The target was a Rieske 2Fe-2S domain-containing protein from Actinomycetes.

Target sequence: MRDRVVVGRSADLADGDRLVVDVDGTEIGVFRIGGELYAYGNYCVHAGGPVCQGMIINRVVERLDADGRSLGDAFSDDVHIVCPWHGYEYDLRTGAHPGDPRVRLRDYRVFEQGGEIVVEL

Starting binder: SITWAEYLEMALEYLRSASREDIDESVRNYTRFKKRYILQNPEERAEVEALWDDFMKVVDELR

All structures and binding changes described here were computed, and none was measured at the bench.

## Mutant 1: Y7H

Y7H, in the binder's first helix, came out behind the starting design in the prediction. Tyr7 had lain against target Met55, Val82, Cys83 and Pro84, hydrogen bonding to the Cys83 backbone. Histidine bonded to the Met55 backbone instead and touched Gly54, but lost Cys83, suggesting that the smaller ring filled this site less well.

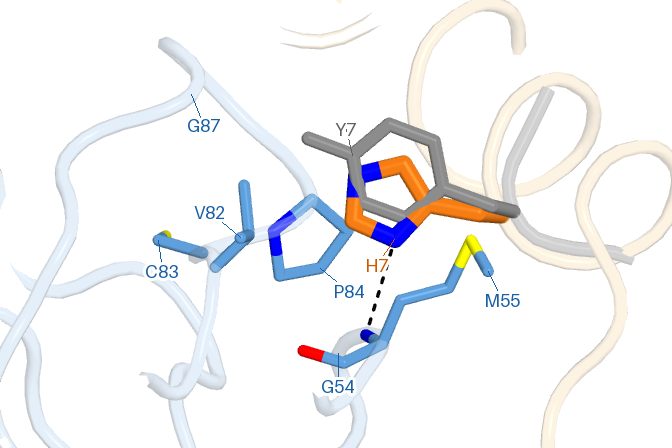
Y7H near target Met55, Val82, Cys83 and Pro84, with the old side chain in gray, the new one in orange and target residues in blue. In every panel, a dashed line is a polar contact in that particular model; the description keeps to bonds found in a majority of the models.

## Mutant 2: S1N

With S1N, at the binder's N-terminus, predicted binding was stronger. Serine had offered only a backbone hydrogen bond to target Asp17. Asparagine hydrogen bonded to target Arg18 and the Ile56 backbone and rested against Ile56; its amide, both donor and acceptor, probably helped secure the terminal loop. Binder Leu39 and Gln40 also gained contacts, and this became the best design so far.

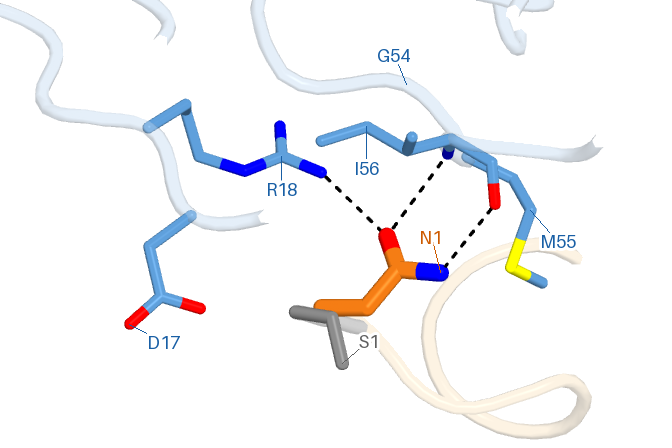
S1N beside target Asp17, Arg18 and Ile56.

## Mutant 3: Y14N/R36H

Y14N/R36H left predicted affinity about the same and was not kept. In helix 1, asparagine retained the tyrosine's hydrogen bond to target His86 and added one to the Trp85 backbone, though it no longer packed against His86. In helix 2, histidine touched only target Val60, giving up the arginine's salt bridge to Glu89 and its contacts with Ile57 and Asn58. Gains and losses may have cancelled.

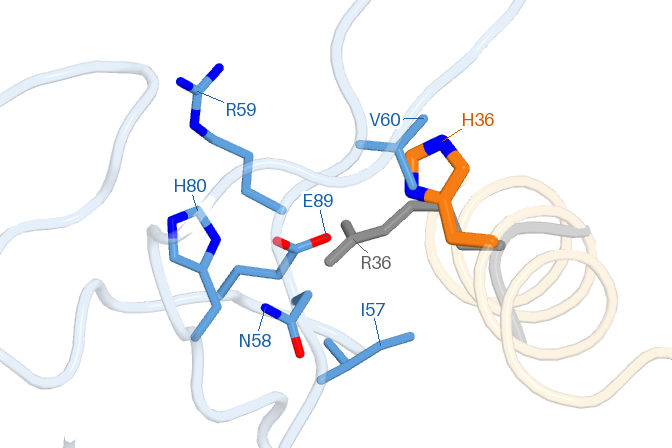
R36H with target Ile57, Asn58, Val60 and Glu89.

## Mutant 4: I2Y

I2Y was strongly disfavored by the calculation. Ile2, in the terminal loop, had nestled against target Gly54 and Met55, whereas tyrosine lay against Arg18 and Gln53. The ring was probably too bulky for the original spot and traded a close nonpolar fit for more polar neighbors.

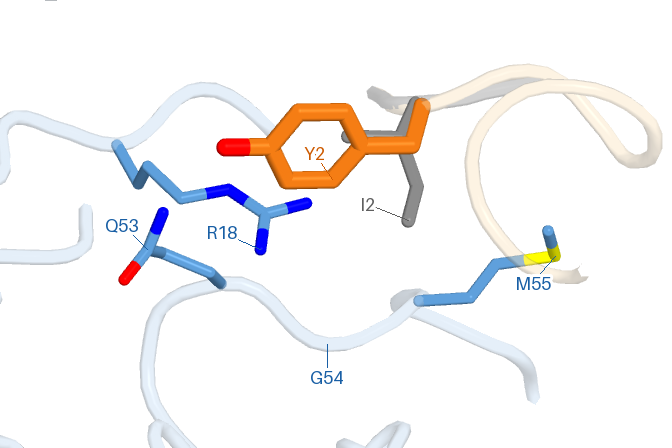
I2Y among target Arg18, Gln53, Gly54 and Met55.

## Mutant 5: Y7I

Y7I lowered predicted affinity. Isoleucine still met target Met55 and Pro84 but lost Val82 and Cys83, including the backbone hydrogen bond. Binder Met10 also left target Gln53, and binder Tyr30 shifted off Trp85. Hydrophobicity alone seemed insufficient at position 7 without the reach of a large ring.

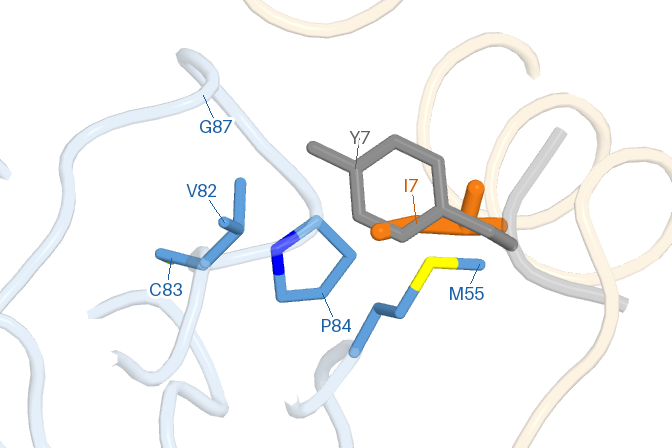
Y7I facing target Met55, Val82, Cys83 and Pro84.

## Mutant 6: N1R

N1R was inferior by the score. Arginine formed a salt bridge with target Asp17 and hydrogen bonds to the Asp15 and Gly16 backbone, but abandoned Arg18 and Ile56. Binder Ile2 lost its hold on target Gly54 and Met55 as well, so the new polar contacts apparently came at the cost of the loop's seating.

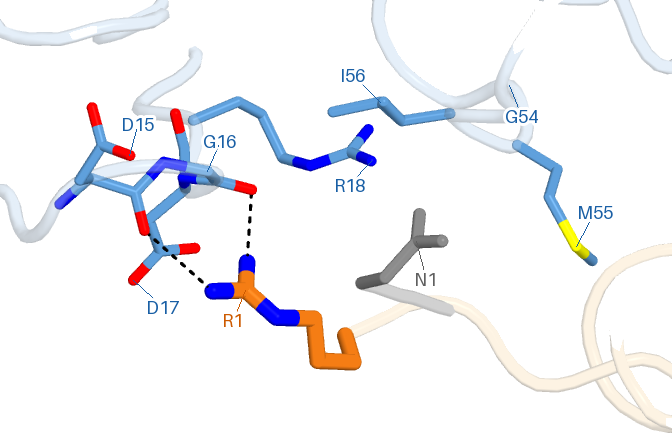
N1R with target Asp15, Gly16, Asp17, Arg18 and Ile56.

## Mutant 7: E25A

Predicted binding was weaker with E25A, in helix 2. The glutamate had only grazed target His46 and His86, and alanine made no lasting contact; binder Arg36 also came off target Ile57. Such light contacts did not fully explain the result, although an acidic group may suit those histidines.

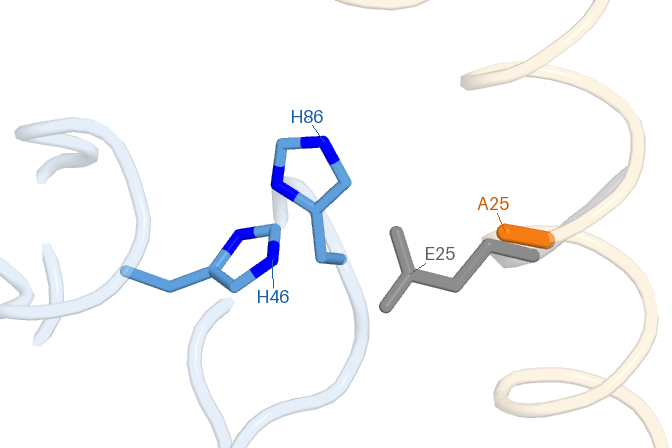
E25A near target His46 and His86.

## Mutant 8: Y7I/Y30F

The pair Y7I/Y30F came out behind in the prediction. Ile7 again reached only target Met55 and Pro84. In helix 2, phenylalanine lacked the hydroxyl for Tyr30's hydrogen bonds to the target's Pro84 and Trp85 backbone, and lay against Pro84, His86 and Gly87. Since Y7I had been disfavored alone, the loss could not be pinned on Y30F.

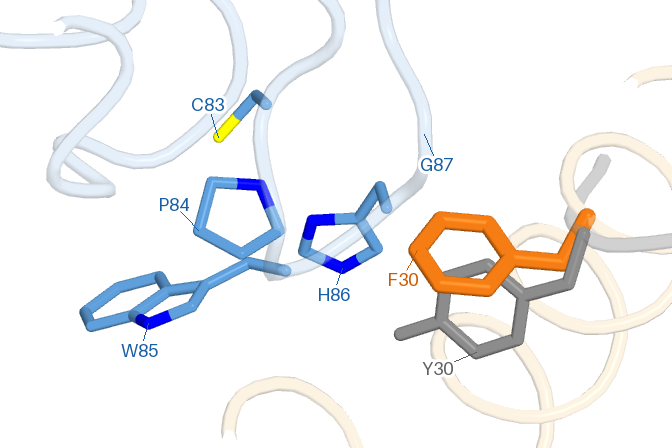
Y30F beside target Pro84, Trp85, His86 and Gly87.

## Mutant 9: N1Y/F33Y

For N1Y/F33Y, predicted affinity was far lower, and the binder could not be placed reliably enough to read its contacts. Tyr1 removed the amide that had engaged target Arg18 and Ile56, while Tyr33 added a hydroxyl to a helix 2 ring that had sat on nonpolar target Met55, Ile57 and Val82. Either could have been responsible.

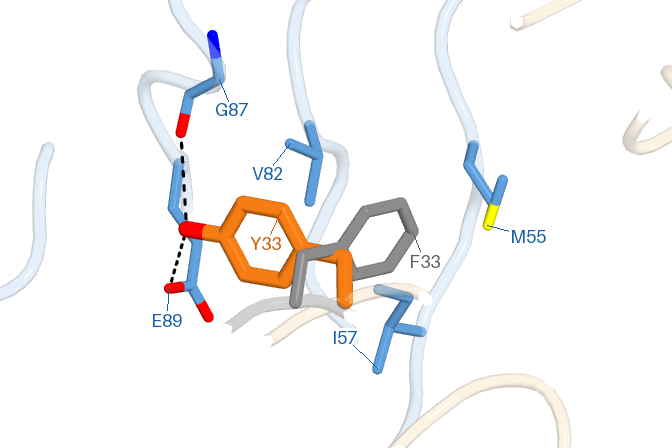
F33Y with target Met55, Ile57 and Val82.

## Mutant 10: A11V

A11V, in helix 1, was disfavored by the calculation. Valine pressed against target Pro84, which alanine had only brushed. Binder Tyr7 and Tyr30 picked up backbone hydrogen bonds to the target, while binder Asn29 lost its packing on Gly87. The contacts gave no clear cause, though a β-branched residue is generally less comfortable than alanine in a helix.

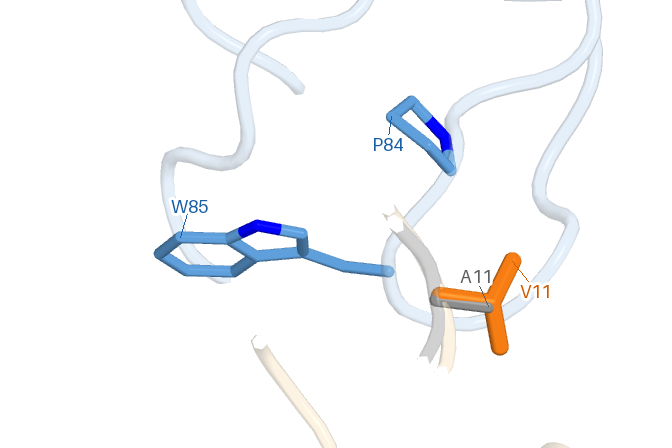
A11V next to target Pro84 and Trp85.

## Mutant 11: D22Y/E25S

D22Y/E25S made predicted binding much weaker. In helix 2, Asp22 had rested on target His86, which tyrosine scarcely reached, and Ser25 made no persistent contact. Binder Ser26 also lost its hydrogen bond to the target's Trp85 backbone. Removing both carboxylates near the histidines was a plausible cause, but their shares could not be separated.

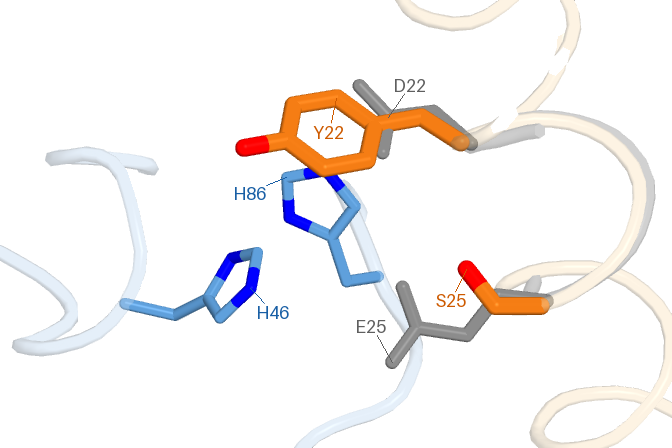
D22Y/E25S near target His46 and His86.

## Mutant 12: S26H

S26H, also in helix 2, was markedly inferior by the score. Histidine preserved the serine's hydrogen bond to the target's Trp85 backbone and added packing against Trp85 and His86. No lost contact accounted for the drop; the ring may have crowded a spot suited to a small residue.

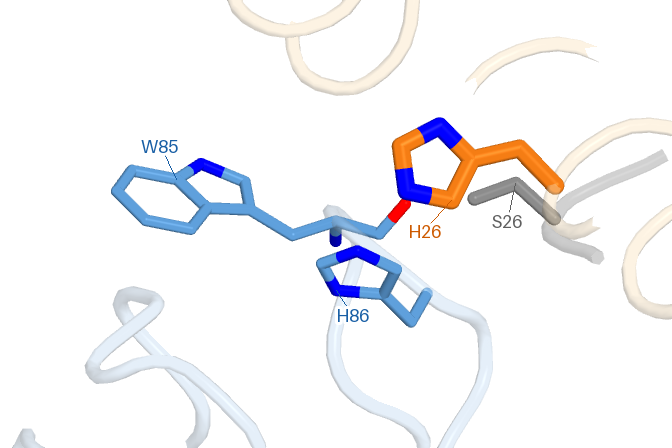
S26H against target Trp85 and His86.

## Mutant 13: Y14F/Q40R

Y14F/Q40R raised predicted affinity. Phe14 stayed against target Trp85 and His86 without the tyrosine's hydrogen bond to His86, and binder Asp22 now bonded to that histidine, perhaps as a better partner. Late in helix 2, Arg40 kept target Phe75 but lost the glutamine's contacts with Ile57 and Asn58, while binder Leu39 gained target Val60. Neither mutation could be credited alone, and both joined S1N in the best design so far.

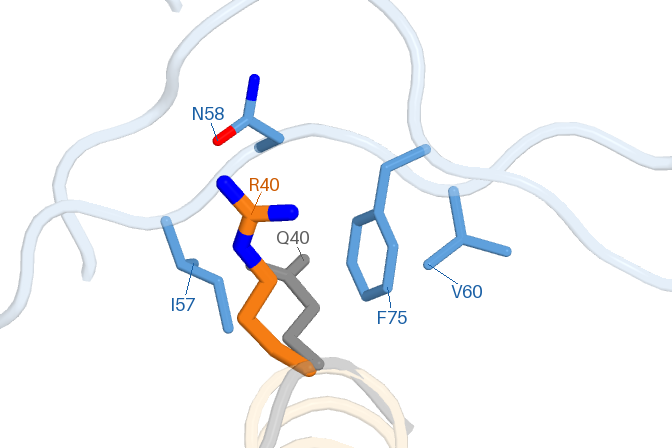
Q40R with target Ile57, Asn58, Val60 and Phe75.

## Mutant 14: N1K/E25G

N1K/E25G came out far behind in the prediction. Lysine only skimmed target Asp17, forfeiting Arg18 and Ile56. Glycine removed the hydrogen bond that binder Glu25 was by then making to target His46, and binder Asp22 lost its bond to His86. Both positions had been sensitive to single mutations, so both probably contributed.

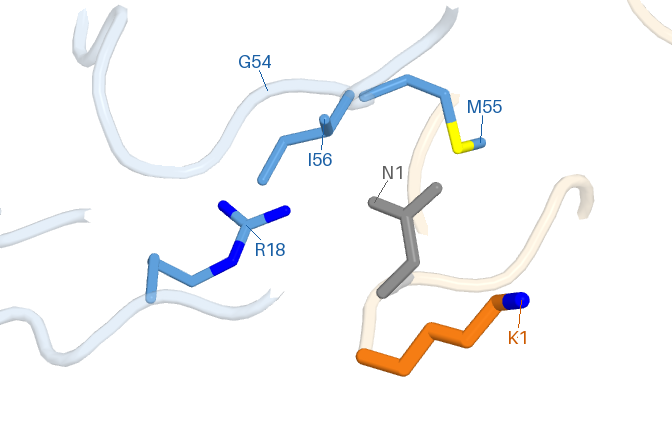
N1K beside target Arg18, Gly54, Met55 and Ile56.

## Mutant 15: F14V

With F14V, predicted binding was weaker. Valine still touched target Trp85 and His86, but binder Asp22 lost His86 altogether and Met10 lost target Gln53, despite new contacts from binder Ala11, Glu25 and Ser26. Valine may have shifted the helices, offering neither a ring's broad surface nor the hydrogen bonds asparagine had made here.

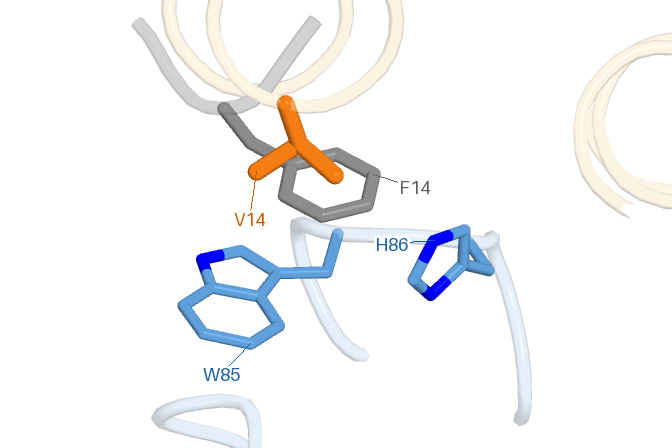
F14V facing target Trp85 and His86.

## Mutant 16: V58I/E61K

V58I/E61K made no appreciable difference to predicted affinity and was set aside. Both positions lay in helix 3 and had no sustained contact with the target before or after, which probably explained why even a charge reversal was tolerated.

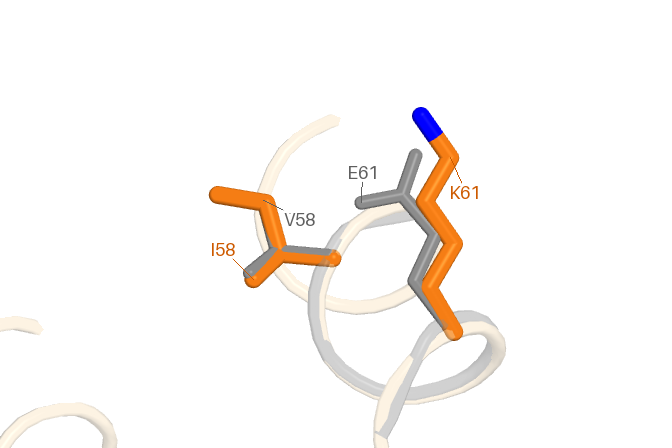
V58I/E61K, with no target residue close enough to be drawn.

## Mutant 17: Y7W

Y7W was level with the best design so far by the score, and tyrosine was retained. Tryptophan covered the same target residues, Met55, Val82, Cys83 and Pro84, added Gly54, and hydrogen bonded to the backbone of Val82 instead of Cys83. Set beside histidine and isoleucine, this suggested that the site needed a large aromatic spanning the whole patch.

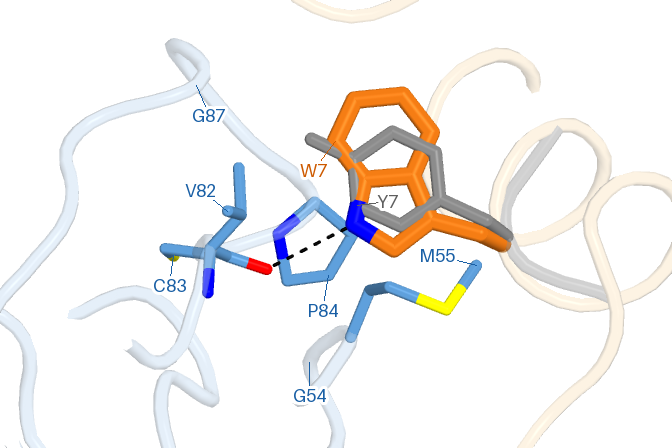
Y7W with target Gly54, Met55, Val82, Cys83 and Pro84.

## Mutant 18: Y30I

Y30I was favored by the calculation and entered the best design so far. Tyr30 had packed against target Trp85 and hydrogen bonded to the Pro84 and Trp85 backbone, whereas isoleucine only brushed Pro84, Trp85 and Gly87. Binder Glu25 gained packing on target His86. The contacts did not readily explain the gain, though a smaller side chain may have let helix 2 settle against this target loop.

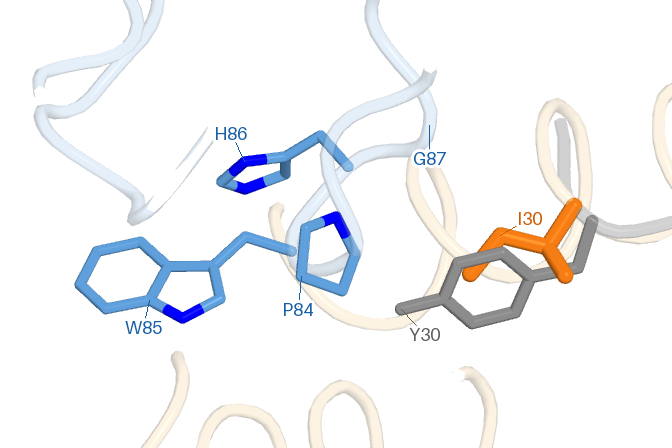
Y30I near target Pro84, Trp85, His86 and Gly87.

## Mutant 19: W4M

W4M lowered predicted affinity and was dropped. Tryptophan and methionine, early in helix 1, both made only glancing contact with target Met55, so the interface offered no explanation. The indole may have supported the binder's own fold.

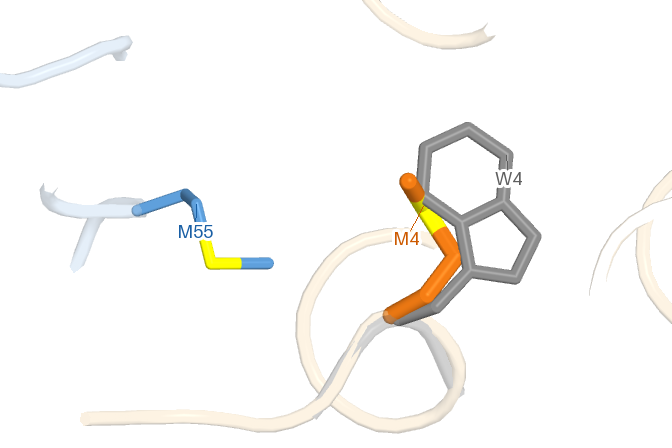
W4M beside target Met55.

## What the target wants

The best design overall carried S1N/Y14F/Y30I/Q40R. Its predicted binding was much stronger than that of the starting design, and its interface was modelled with confidence.

Final binder: NITWAEYLEMALEFLRSASREDIDESVRNITRFKKRYILRNPEERAEVEALWDDFMKVVDELR

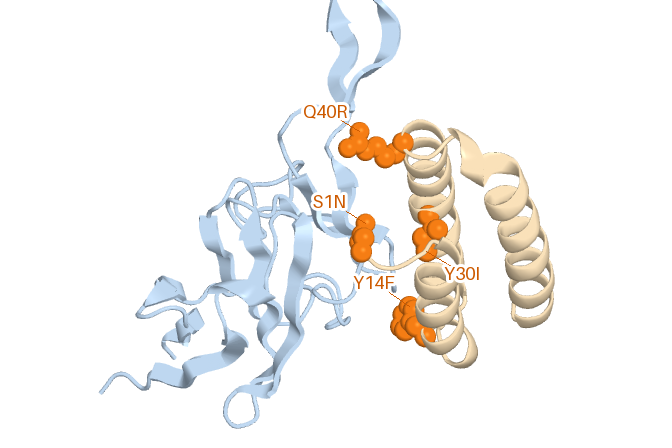
The final complex, with the target in pale blue, the binder in pale orange and side chains that differ from the start as orange spheres.

The predictions favored covering the target surface around Met55, Val82 and Pro84 with a large aromatic at binder position 7, tyrosine or tryptophan, flanked by isoleucine at 2 and joined by Met10, Phe33 and Tyr37. At position 1 they favored asparagine, whose short neutral amide linked target Arg18 and Ile56.

Around target His46, Trp85 and His86, the preferred binder residues were Phe14, acidic Asp22 and Glu25, a small serine at 26 and isoleucine rather than tyrosine at 30, with Asn29 bonding to the His86 backbone. Further along helix 2, Arg36 paired with target Glu89, Leu39 lay on Val60, Asp73 and Phe75, and Arg40 in the final model packed against Ile57 and Phe75 and bonded to Asn58, although none of these three was tested alone.

The calculations argued against long basic residues at binder position 1, smaller side chains at 7, added bulk at 2, 11 or 26, valine at 14, and giving up Trp4 or the acids near the target's histidines. Extra contacts were no guarantee of stronger predicted binding, particularly along the target's Pro84 to Gly87 stretch.